# A nanobody against a DUF721 domain-containing protein

A phenylalanine stands out in the site considered here, on a DUF721 domain-containing protein from the Parcubacteria group. It lies in a hydrophobic loop, beside a helix that mixes charged and nonpolar side chains. All structures and binding effects described are predictions, and they may be mistaken.

Target sequence: MELLKKRFSSLKKDLEERTKQDRIFRELFKQTLIKIFNTDKNLKYVKNFYLKSNLVFLETKNKSFAQEVSLREAEIIKQVNQKFIFAIKRIVIK

Starting nanobody: QVQLQESGGGLVQAGGSLRLSCAASGTTFSILSMGWYRQAPGKERELVASIFSGGSTSYADSVKGRFTISRDNAKNTVYLQMNSLKPEDTAVYYCAVNTYRDNGNLIVTVYWGQGTQVTVSS

Predicted starting complex, target first:
């Protein structure tokens, strides 16, 4: 019982840190999109996004928004990487 | 404020090893992650490796399998073990620390070390 409680506490701490990391990334990425597109109106086209293996997966059904993100991918990545120590390489649109 | 003290750079032959250290100190701060960047002459600064407070790590493709990032939580110190060094690893290596403040308004800050030279001779 004591060993299981220690393992659960360690797992809970890891999950809390990962959740905090995700929240910080999400806010920074949103702020970057607003800055680059000079509007927050495009955020309504973002169904979801997440970071996995140095890749940002962006879910959107709006083809025009998807194309704009792809065209400005390098600038978006550059600005995010200036403030977030995590070598983002690509934005993958789903 | 966060202060960073780097050490461990130098000259090494190709195939050799070096271990970089960076100790973070200062007033109250919350650390999100620590990491190492490098900048070779005429090139942009690039992330080499990072480690989050929860232990997750990330590496540049060019160093995977050769470099290992680790952290000593008791000392607030991050390490970069560099093995199988190549001449293309020659650069100034910078320690970087991501801090955050979360009081309803998220503020994320990056602190940089002064840099330490790593030179890999062929």
């Amino acid at each position: 019982m004591e060993l299981l409680k220690k393992r659960f506490s360690s797992l809970k701490k890891d999950l809390e840190e990962r959740t905090k990391q995700d929240r910080i990334f999400r806010e920074l990425f949103k702020q970057t999109l607003i800055k680059i597109f000079n509007t927050d109106k495009n955020l309504k086209y973002v169904k979801n996004f997440y970071l996995k293996s140095n890749l940002v997966f962006l879910e959107t059904k709006n083809k025009s928004f998807a194309q704009e993100v792809s065209l400005r991918e390098a600038e978006i990545i550059k600005q995010v990487n200036q403030k977030f120590i995590f070598a983002i390489k690509r934005i993958v649109i789903k | 404020q966060v202060q960073l003290q780097e050490s461990g750079g130098g000259l090494v032959q190709a195939g050799g090893s070096l271990r970089l250290s960076c100790a973070a100190s200062g007033t109250t701060f919350s650390i999100l992650s620590m990491g190492w960047y490098r900048q070779a002459p005429g090139k942009e600064r690039e992330l080499v490796a990072s480690i989050f407070s929860g232990g997750s790590t990330s590496y540049a493709d060019s160093v995977k399998g050769r470099f290992t990032i680790s952290r000593d939580n008791a000392k607030n110190t991050v390490y970069l073990q560099m093995n199988s060094l190549k001449p293309e690893d020659t650069a100034v290596y910078y320690c970087a620390v991501n801090t955050y403040r979360d009081n309803g308004n998220l503020i994320v800050t990056v602190y940089w070390g002064q840099g330490t030279q790593v030179t890999v001779s062929s």

Residues are numbered sequentially along each chain, without an antibody numbering scheme. The phenylalanine is the target's Phe86, which follows Phe84 and Ile85. The nanobody meets this loop with Leu32, Tyr37, Leu47, Phe52 and Asn98, while its Tyr100, Asp102 and Leu106 lie along the helix. Each mutant is compared with the template, the best design up to that point, beginning with the starting nanobody.

## 1. Positions 50, 52 and 53

Three CDR2 substitutions, serine 50 to glutamate, phenylalanine 52 to leucine and serine 53 to lysine, give a large predicted loss. In the template, Phe52 rests against the target's Gln21, Phe84 and Phe86, Ser53 hydrogen-bonds to target Glu17, and Ser50 grazes Phe86. The mutant has no reliable pose. Removing an aromatic ring and placing a charge beside Phe86 are both plausible causes.

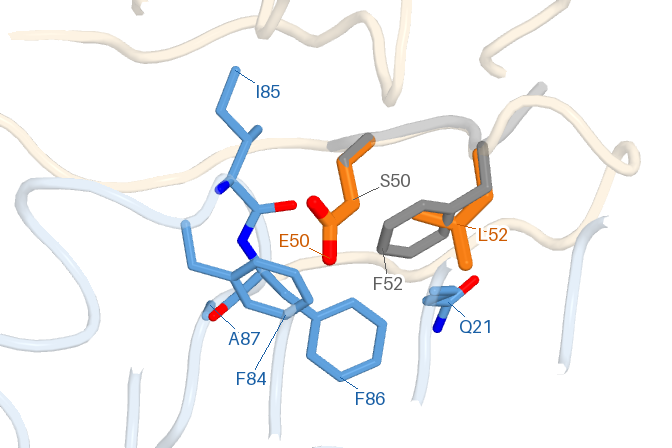
Leu52 and Glu50, laid onto the template's pose near target Gln21, Phe84 and Phe86, with old side chains gray, new ones orange and target residues blue. Dashes in these pictures mark polar contacts in a single prediction; the text counts only contacts that most of the models share.

## 2. Positions 32, 52 and 96

Changing leucine 32 to isoleucine, phenylalanine 52 to alanine and alanine 96 to leucine is predicted to impair binding. Leu32 in CDR1 normally joins Phe52 against the target's Gln21 and Phe84 and also reaches Ile24, while Ala96 in CDR3 skirts target Ile85. No dependable pose emerges, perhaps because alanine leaves the ring's space empty.

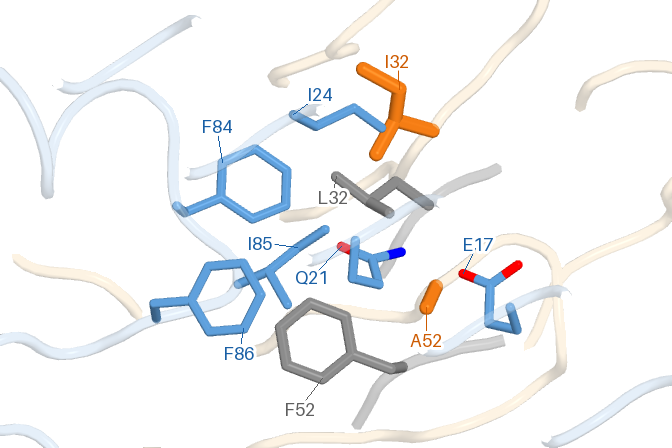
Ile32 and Ala52 with target Gln21, Ile24, Phe84 and Phe86.

## 3. Positions 54 and 98

Glycine 54 to asparagine, together with asparagine 98 to tryptophan, is predicted to be strongly deleterious. Gly54 in CDR2 has little contact, but Asn98 in CDR3 hydrogen-bonds to the target backbone at Lys83 and Ile85. The mutant's placement is uncertain; a bulky indole probably cannot reproduce the bonds of a small amide.

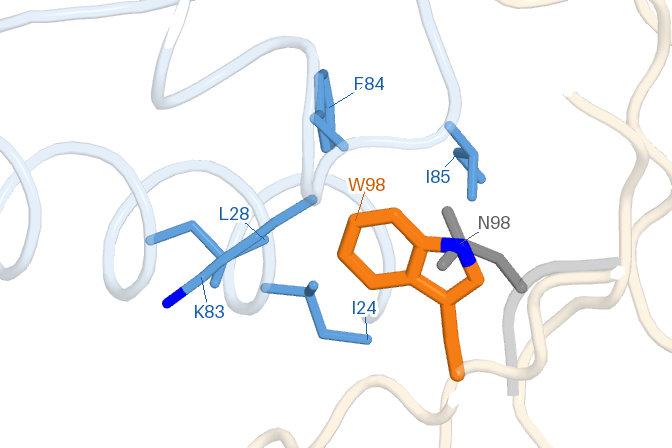
Trp98 with target Lys83, Phe84 and Ile85.

## 4. Positions 52 and 98

A predicted loss follows from phenylalanine 52 to leucine and asparagine 98 to valine. Both original residues engage the target loop, and the mutant cannot be placed with confidence. Leucine offers less surface than a ring, and valine's side chain cannot hydrogen-bond, so either could be responsible.

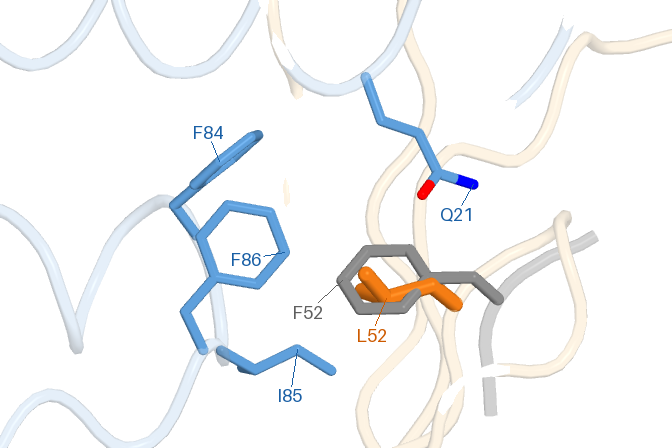
Leu52 with target Gln21, Phe84 and Phe86.

## 5. Positions 102 and 108

In CDR3, aspartate 102 to glutamine with valine 108 to tyrosine is predicted to be deleterious. The template's Asp102 forms a salt bridge with target Arg23, which neutral glutamine cannot do. Val108 only brushes target Ile24 and Lys83, and tyrosine may overfill that gap. Without a trustworthy pose, both explanations are tentative.

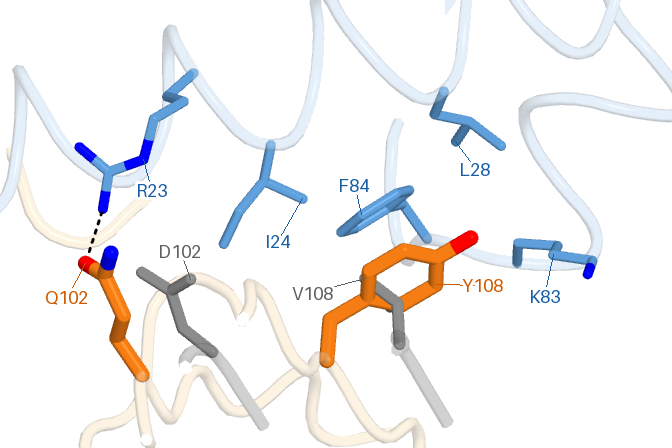
Gln102 and Tyr108 with target Arg23, Ile24 and Lys83.

## 6. Positions 33 and 98

Serine 33 to phenylalanine and asparagine 98 to tyrosine are together predicted to impair binding. Ser33 in CDR1 lies at the edge of target Ile85, whose backbone Asn98 holds. The pose is again unresolved, and two added rings may crowd the loop. The template remains the starting nanobody.

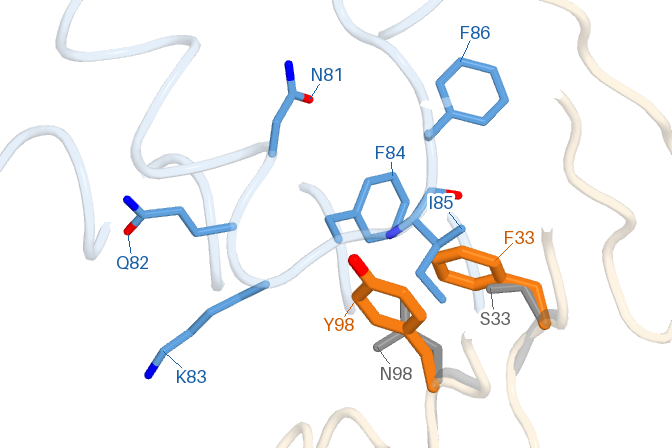
Phe33 and Tyr98, laid onto the template's pose near target Lys83, Ile85 and Phe86.

## 7. Positions 102 and 108

Aspartate 102 to glutamate with valine 108 to leucine is predicted to be beneficial. Glu102 retains the salt bridge to target Arg23, and Leu108 now settles against target Ile24 and Leu28. Each side chain grows by one carbon and keeps its character. The added nonpolar contact is a likely contributor, although the pair is not separated. This mutant becomes the template.

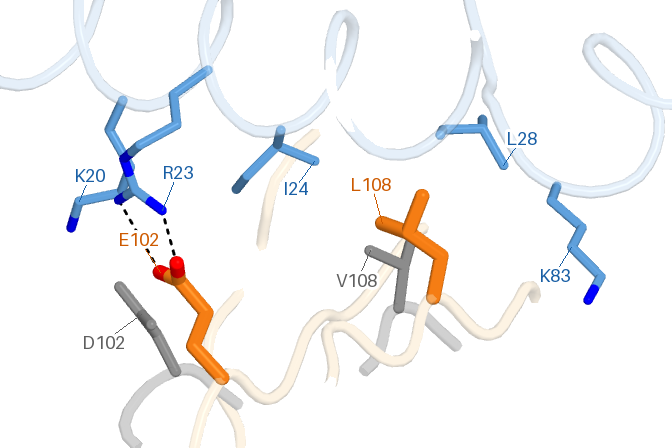
Glu102 and Leu108 with target Arg23, Ile24 and Leu28.

## 8. Positions 57 and 106

Threonine 57 to phenylalanine and leucine 106 to histidine bring a predicted loss. Position 57 in CDR2 makes no lasting contact either way. In CDR3, Leu106 spans target Ile24 and Glu27, whereas His106 keeps only Ile24, suggesting a poorer fit to the helix. Elsewhere, Glu102 gains a salt bridge to target Lys20, but the nanobody's Asp61 loses one to target Lys89, and contacts with the loop's Phe86 and Ala87 lapse.

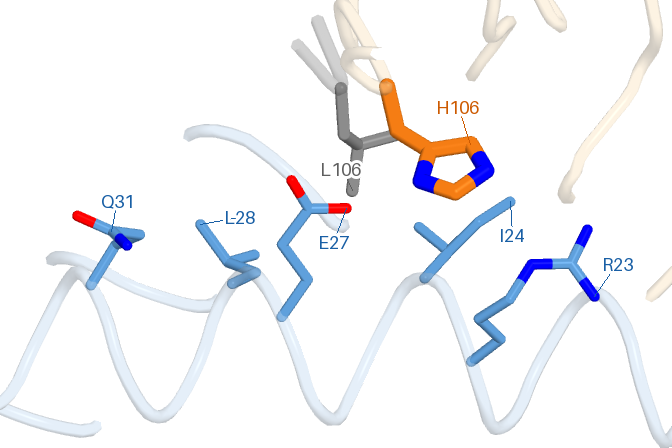
His106 with target Ile24 and Glu27.

## 9. Positions 33 and 52

Serine 33 to glycine with phenylalanine 52 to tryptophan is predicted to improve binding greatly. Trp52 covers the same target residues as before, Gln21, Phe84 and Phe86, with a broader ring. Gly33 makes little contact and may simply leave room. The nanobody's Leu32 and Ser50 now meet Phe86 as its Ser58 lets go, and framework Tyr37 hydrogen-bonds to the backbone of target Ile85. The loop appears better seated, despite loss of the Asp61 salt bridge. Both substitutions enter the template.

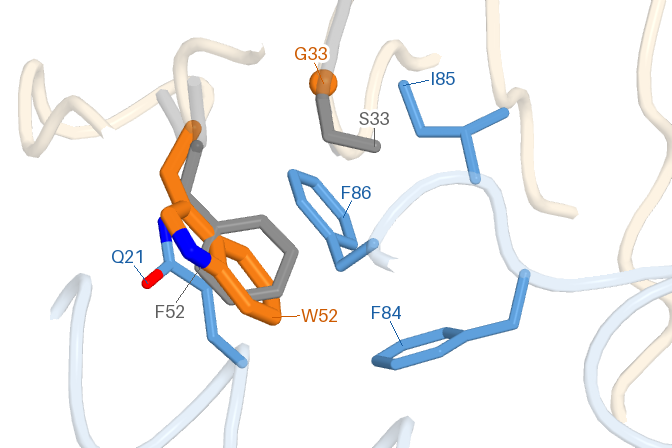
Trp52 and Gly33 with target Gln21, Phe84, Ile85 and Phe86.

## 10. Positions 105 and 106

Binding is predicted to be severely impaired by asparagine 105 to leucine and leucine 106 to lysine, both in CDR3. Position 105 loses a marginal contact with target Gln31. The template's Leu106 lies on target Ile24 and Glu27, and its backbone hydrogen-bonds to Gln31. Lys106 gives these up and sits near target Arg23, where like charges probably repel.

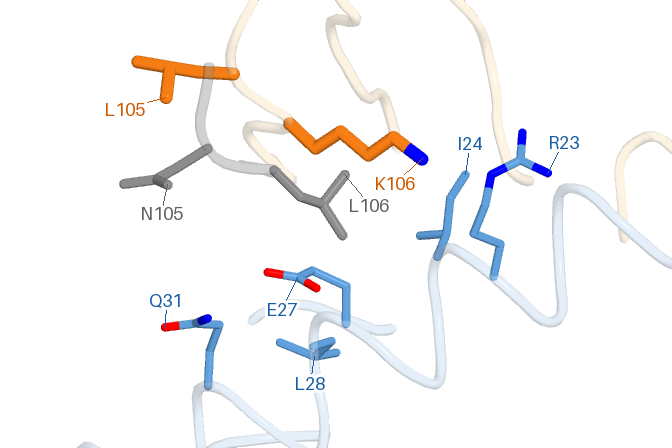
Leu105 and Lys106 with target Arg23, Ile24, Glu27 and Gln31.

## 11. Positions 53, 106 and 108

Serine 53 to isoleucine, leucine 106 to arginine and leucine 108 to isoleucine produce a large predicted loss. In the template, Ser53 hydrogen-bonds to target Glu17 and Gln21, and both leucines touch target Ile24. No credible pose results. Losing the hydroxyl, reshaping position 108 or bringing a positive charge toward target Arg23 could each contribute.

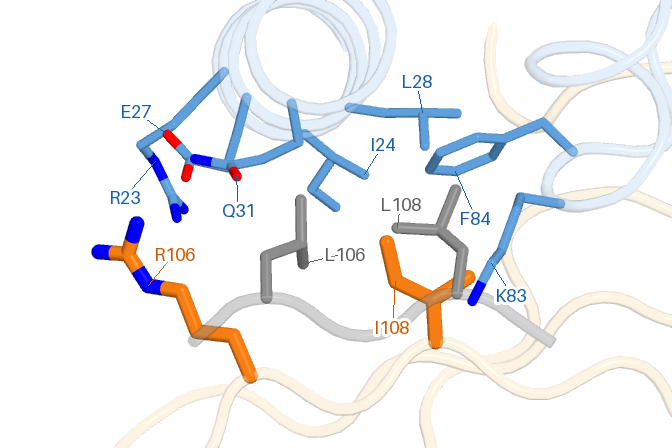
Arg106 and Ile108 with target Arg23, Ile24 and Leu28.

## 12. Positions 35 and 110

The combination of glycine 35 to phenylalanine and valine 110 to alanine is predicted to be highly deleterious. Gly35 in CDR1 is just within reach of target Ile85, while Val110 in CDR3 lies against both Ile85 and Lys83. The mutant has no settled pose, possibly because it adds bulk on one side of Ile85 and withdraws support on another.

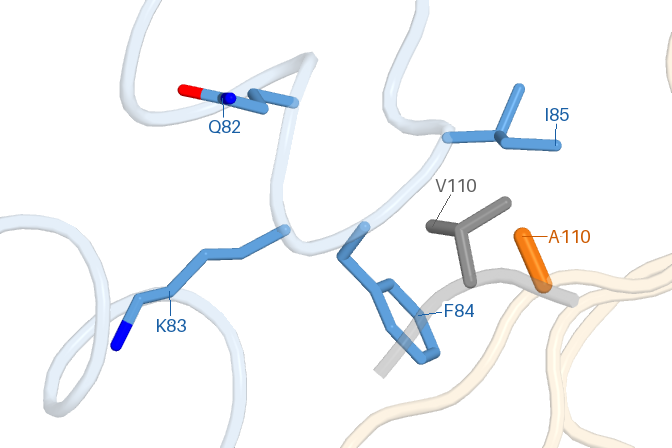
Ala110 with target Lys83 and Ile85.

## 13. Positions 35, 106 and 108

Glycine 35 to tyrosine, leucine 106 to arginine and leucine 108 to alanine are predicted to impair binding greatly. The pose is unreliable. A ring at 35 may obstruct target Ile85, and neither arginine nor alanine is likely to match the leucines' coverage of target Ile24, Glu27 and Leu28.

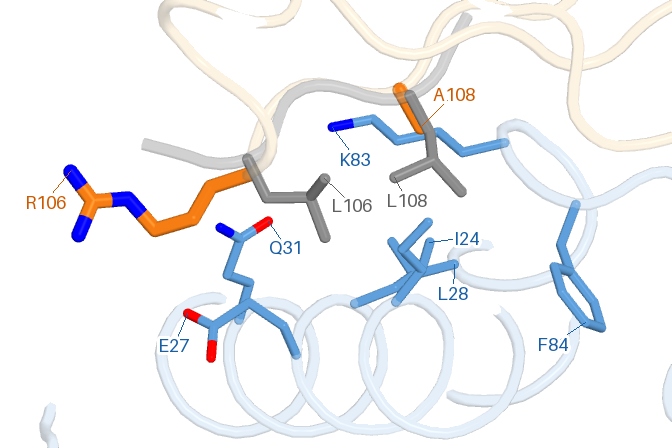
Arg106 and Ala108, laid onto the template's pose near target Ile24, Glu27 and Leu28.

## 14. Positions 50 and 53

A large predicted loss accompanies serine 50 to phenylalanine and serine 53 to tryptophan. Phe50 touches target Ile85 as well as Phe86, but Trp53 trades hydrogen bonds to target Glu17 and Gln21 for packing on Glu17. Although new contacts form elsewhere, the nanobody's Tyr37 loses its bond to the loop backbone and Leu32 leaves Phe86. The extra bulk seems to unseat the loop.

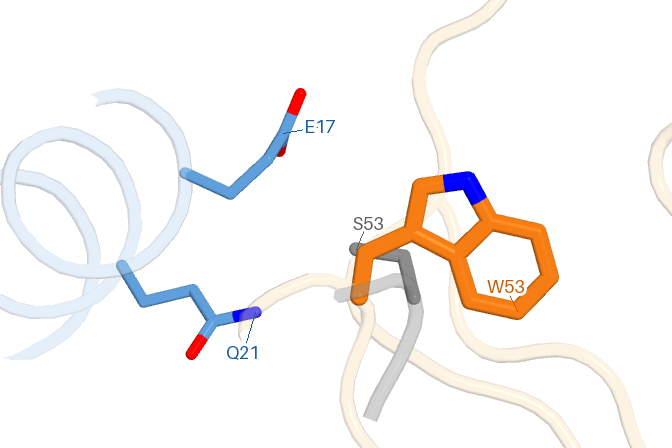
Trp53 with target Glu17 and Gln21.

## 15. Positions 52 and 100

Tryptophan 52 to tyrosine with tyrosine 100 to tryptophan is predicted to be very deleterious. Tyr52 keeps the same partners and even hydrogen-bonds to the backbone of target Phe86. In CDR3, Trp100 still touches target Ile24 but packs against Lys20 instead of hydrogen-bonding to it. The nanobody's Leu32 and Leu47 release Phe86, and Leu106 loses its bond to target Gln31, so the cost may be spread across the interface.

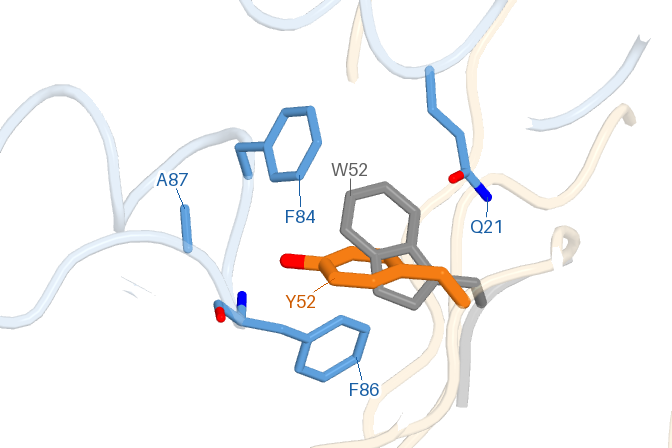
Tyr52 with target Gln21, Phe84 and Phe86.

## 16. Positions 50, 52 and 100

Serine 50 to glycine, tryptophan 52 to phenylalanine and tyrosine 100 to glycine are predicted to impair binding sharply. Phe52 leaves target Gln21 and reaches Ala87, Gly50 scarcely meets Phe86, and Gly100 gives up the bond to target Lys20 and most contact with Ile24. All three side chains shrink, probably leaving the surfaces poorly matched. The template from mutant 9 stands.

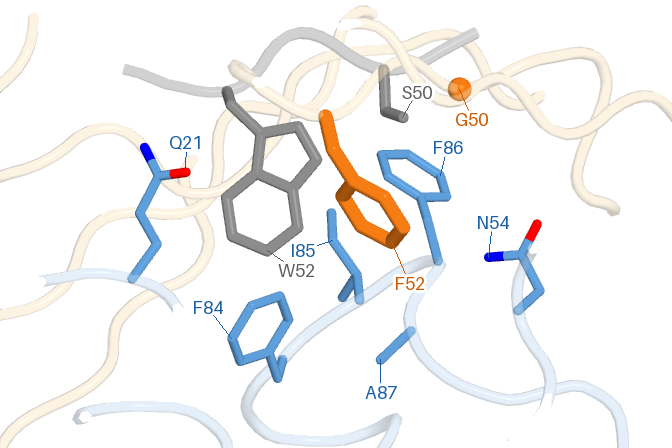
Phe52 and Gly50 with target Gln21, Phe84, Phe86 and Ala87.

## 17. Positions 29, 53 and 56

Phenylalanine 29 to tyrosine, serine 53 to threonine and serine 56 to arginine give a predicted gain. Position 29 in CDR1 makes no steady contact before or after. Thr53 bonds to target Gln21 through its backbone and drops the bond to Glu17. Arg56 in CDR2, where serine had no partner, approaches the like charge of target Arg18. These contacts do not explain the gain. The mutant becomes the template.

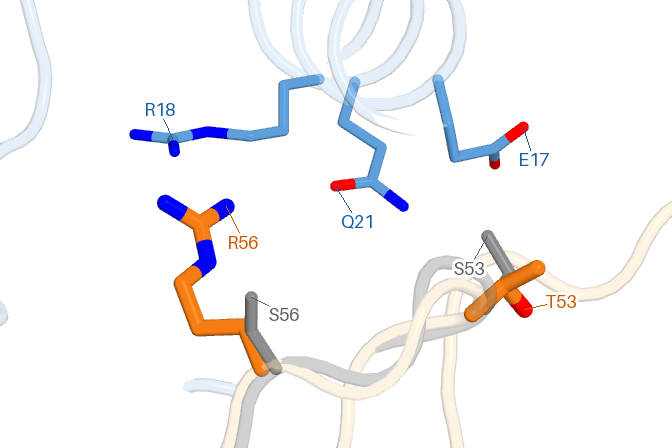
Thr53 and Arg56 with target Glu17, Arg18 and Gln21.

## What the target asks of a binder

Mutant 17 is the best design overall, with a confidently modelled interface and a large predicted gain over the start. It carries the substitutions of mutants 7, 9 and 17.

Final nanobody: QVQLQESGGGLVQAGGSLRLSCAASGTTYSILGMGWYRQAPGKERELVASIWTGGRTSYADSVKGRFTISRDNAKNTVYLQMNSLKPEDTAVYYCAVNTYRENGNLILTVYWGQGTQVTVSS

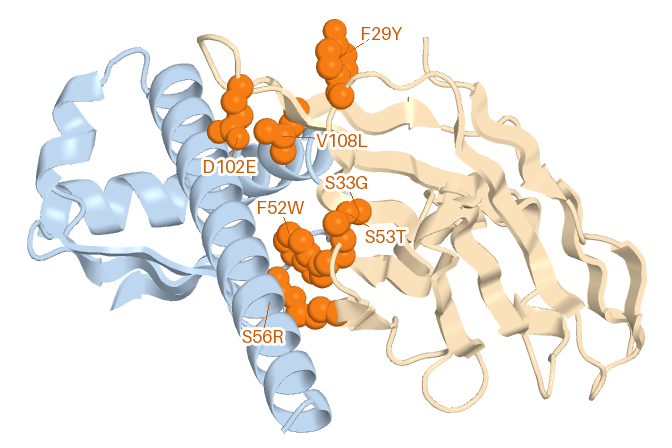
The final complex, with the target pale blue, the nanobody pale orange and side chains that differ from the start as orange spheres.

Because the substitutions come in groups, preferences at single positions are inferences. Around the target's Phe84, Ile85 and Phe86, the predictions favor a broad aromatic ring at nanobody position 52, best as tryptophan paired with Gly33, supported by Leu32, Leu47 and Val110. They favor keeping Asn98 and Tyr37 to hydrogen-bond to the loop backbone, with small residues at 35 and 50.

Along the target helix, they favor leucines at nanobody positions 106 and 108 over Ile24 and its neighbors, Tyr100 bonded to Lys20, an acidic residue at 102 facing Arg23, and serine or threonine at 53 beside Gln21. They disfavor rings at 33, 35 and 50, a nonaromatic residue at 52, replacement of Asn98 and a positive charge at 106.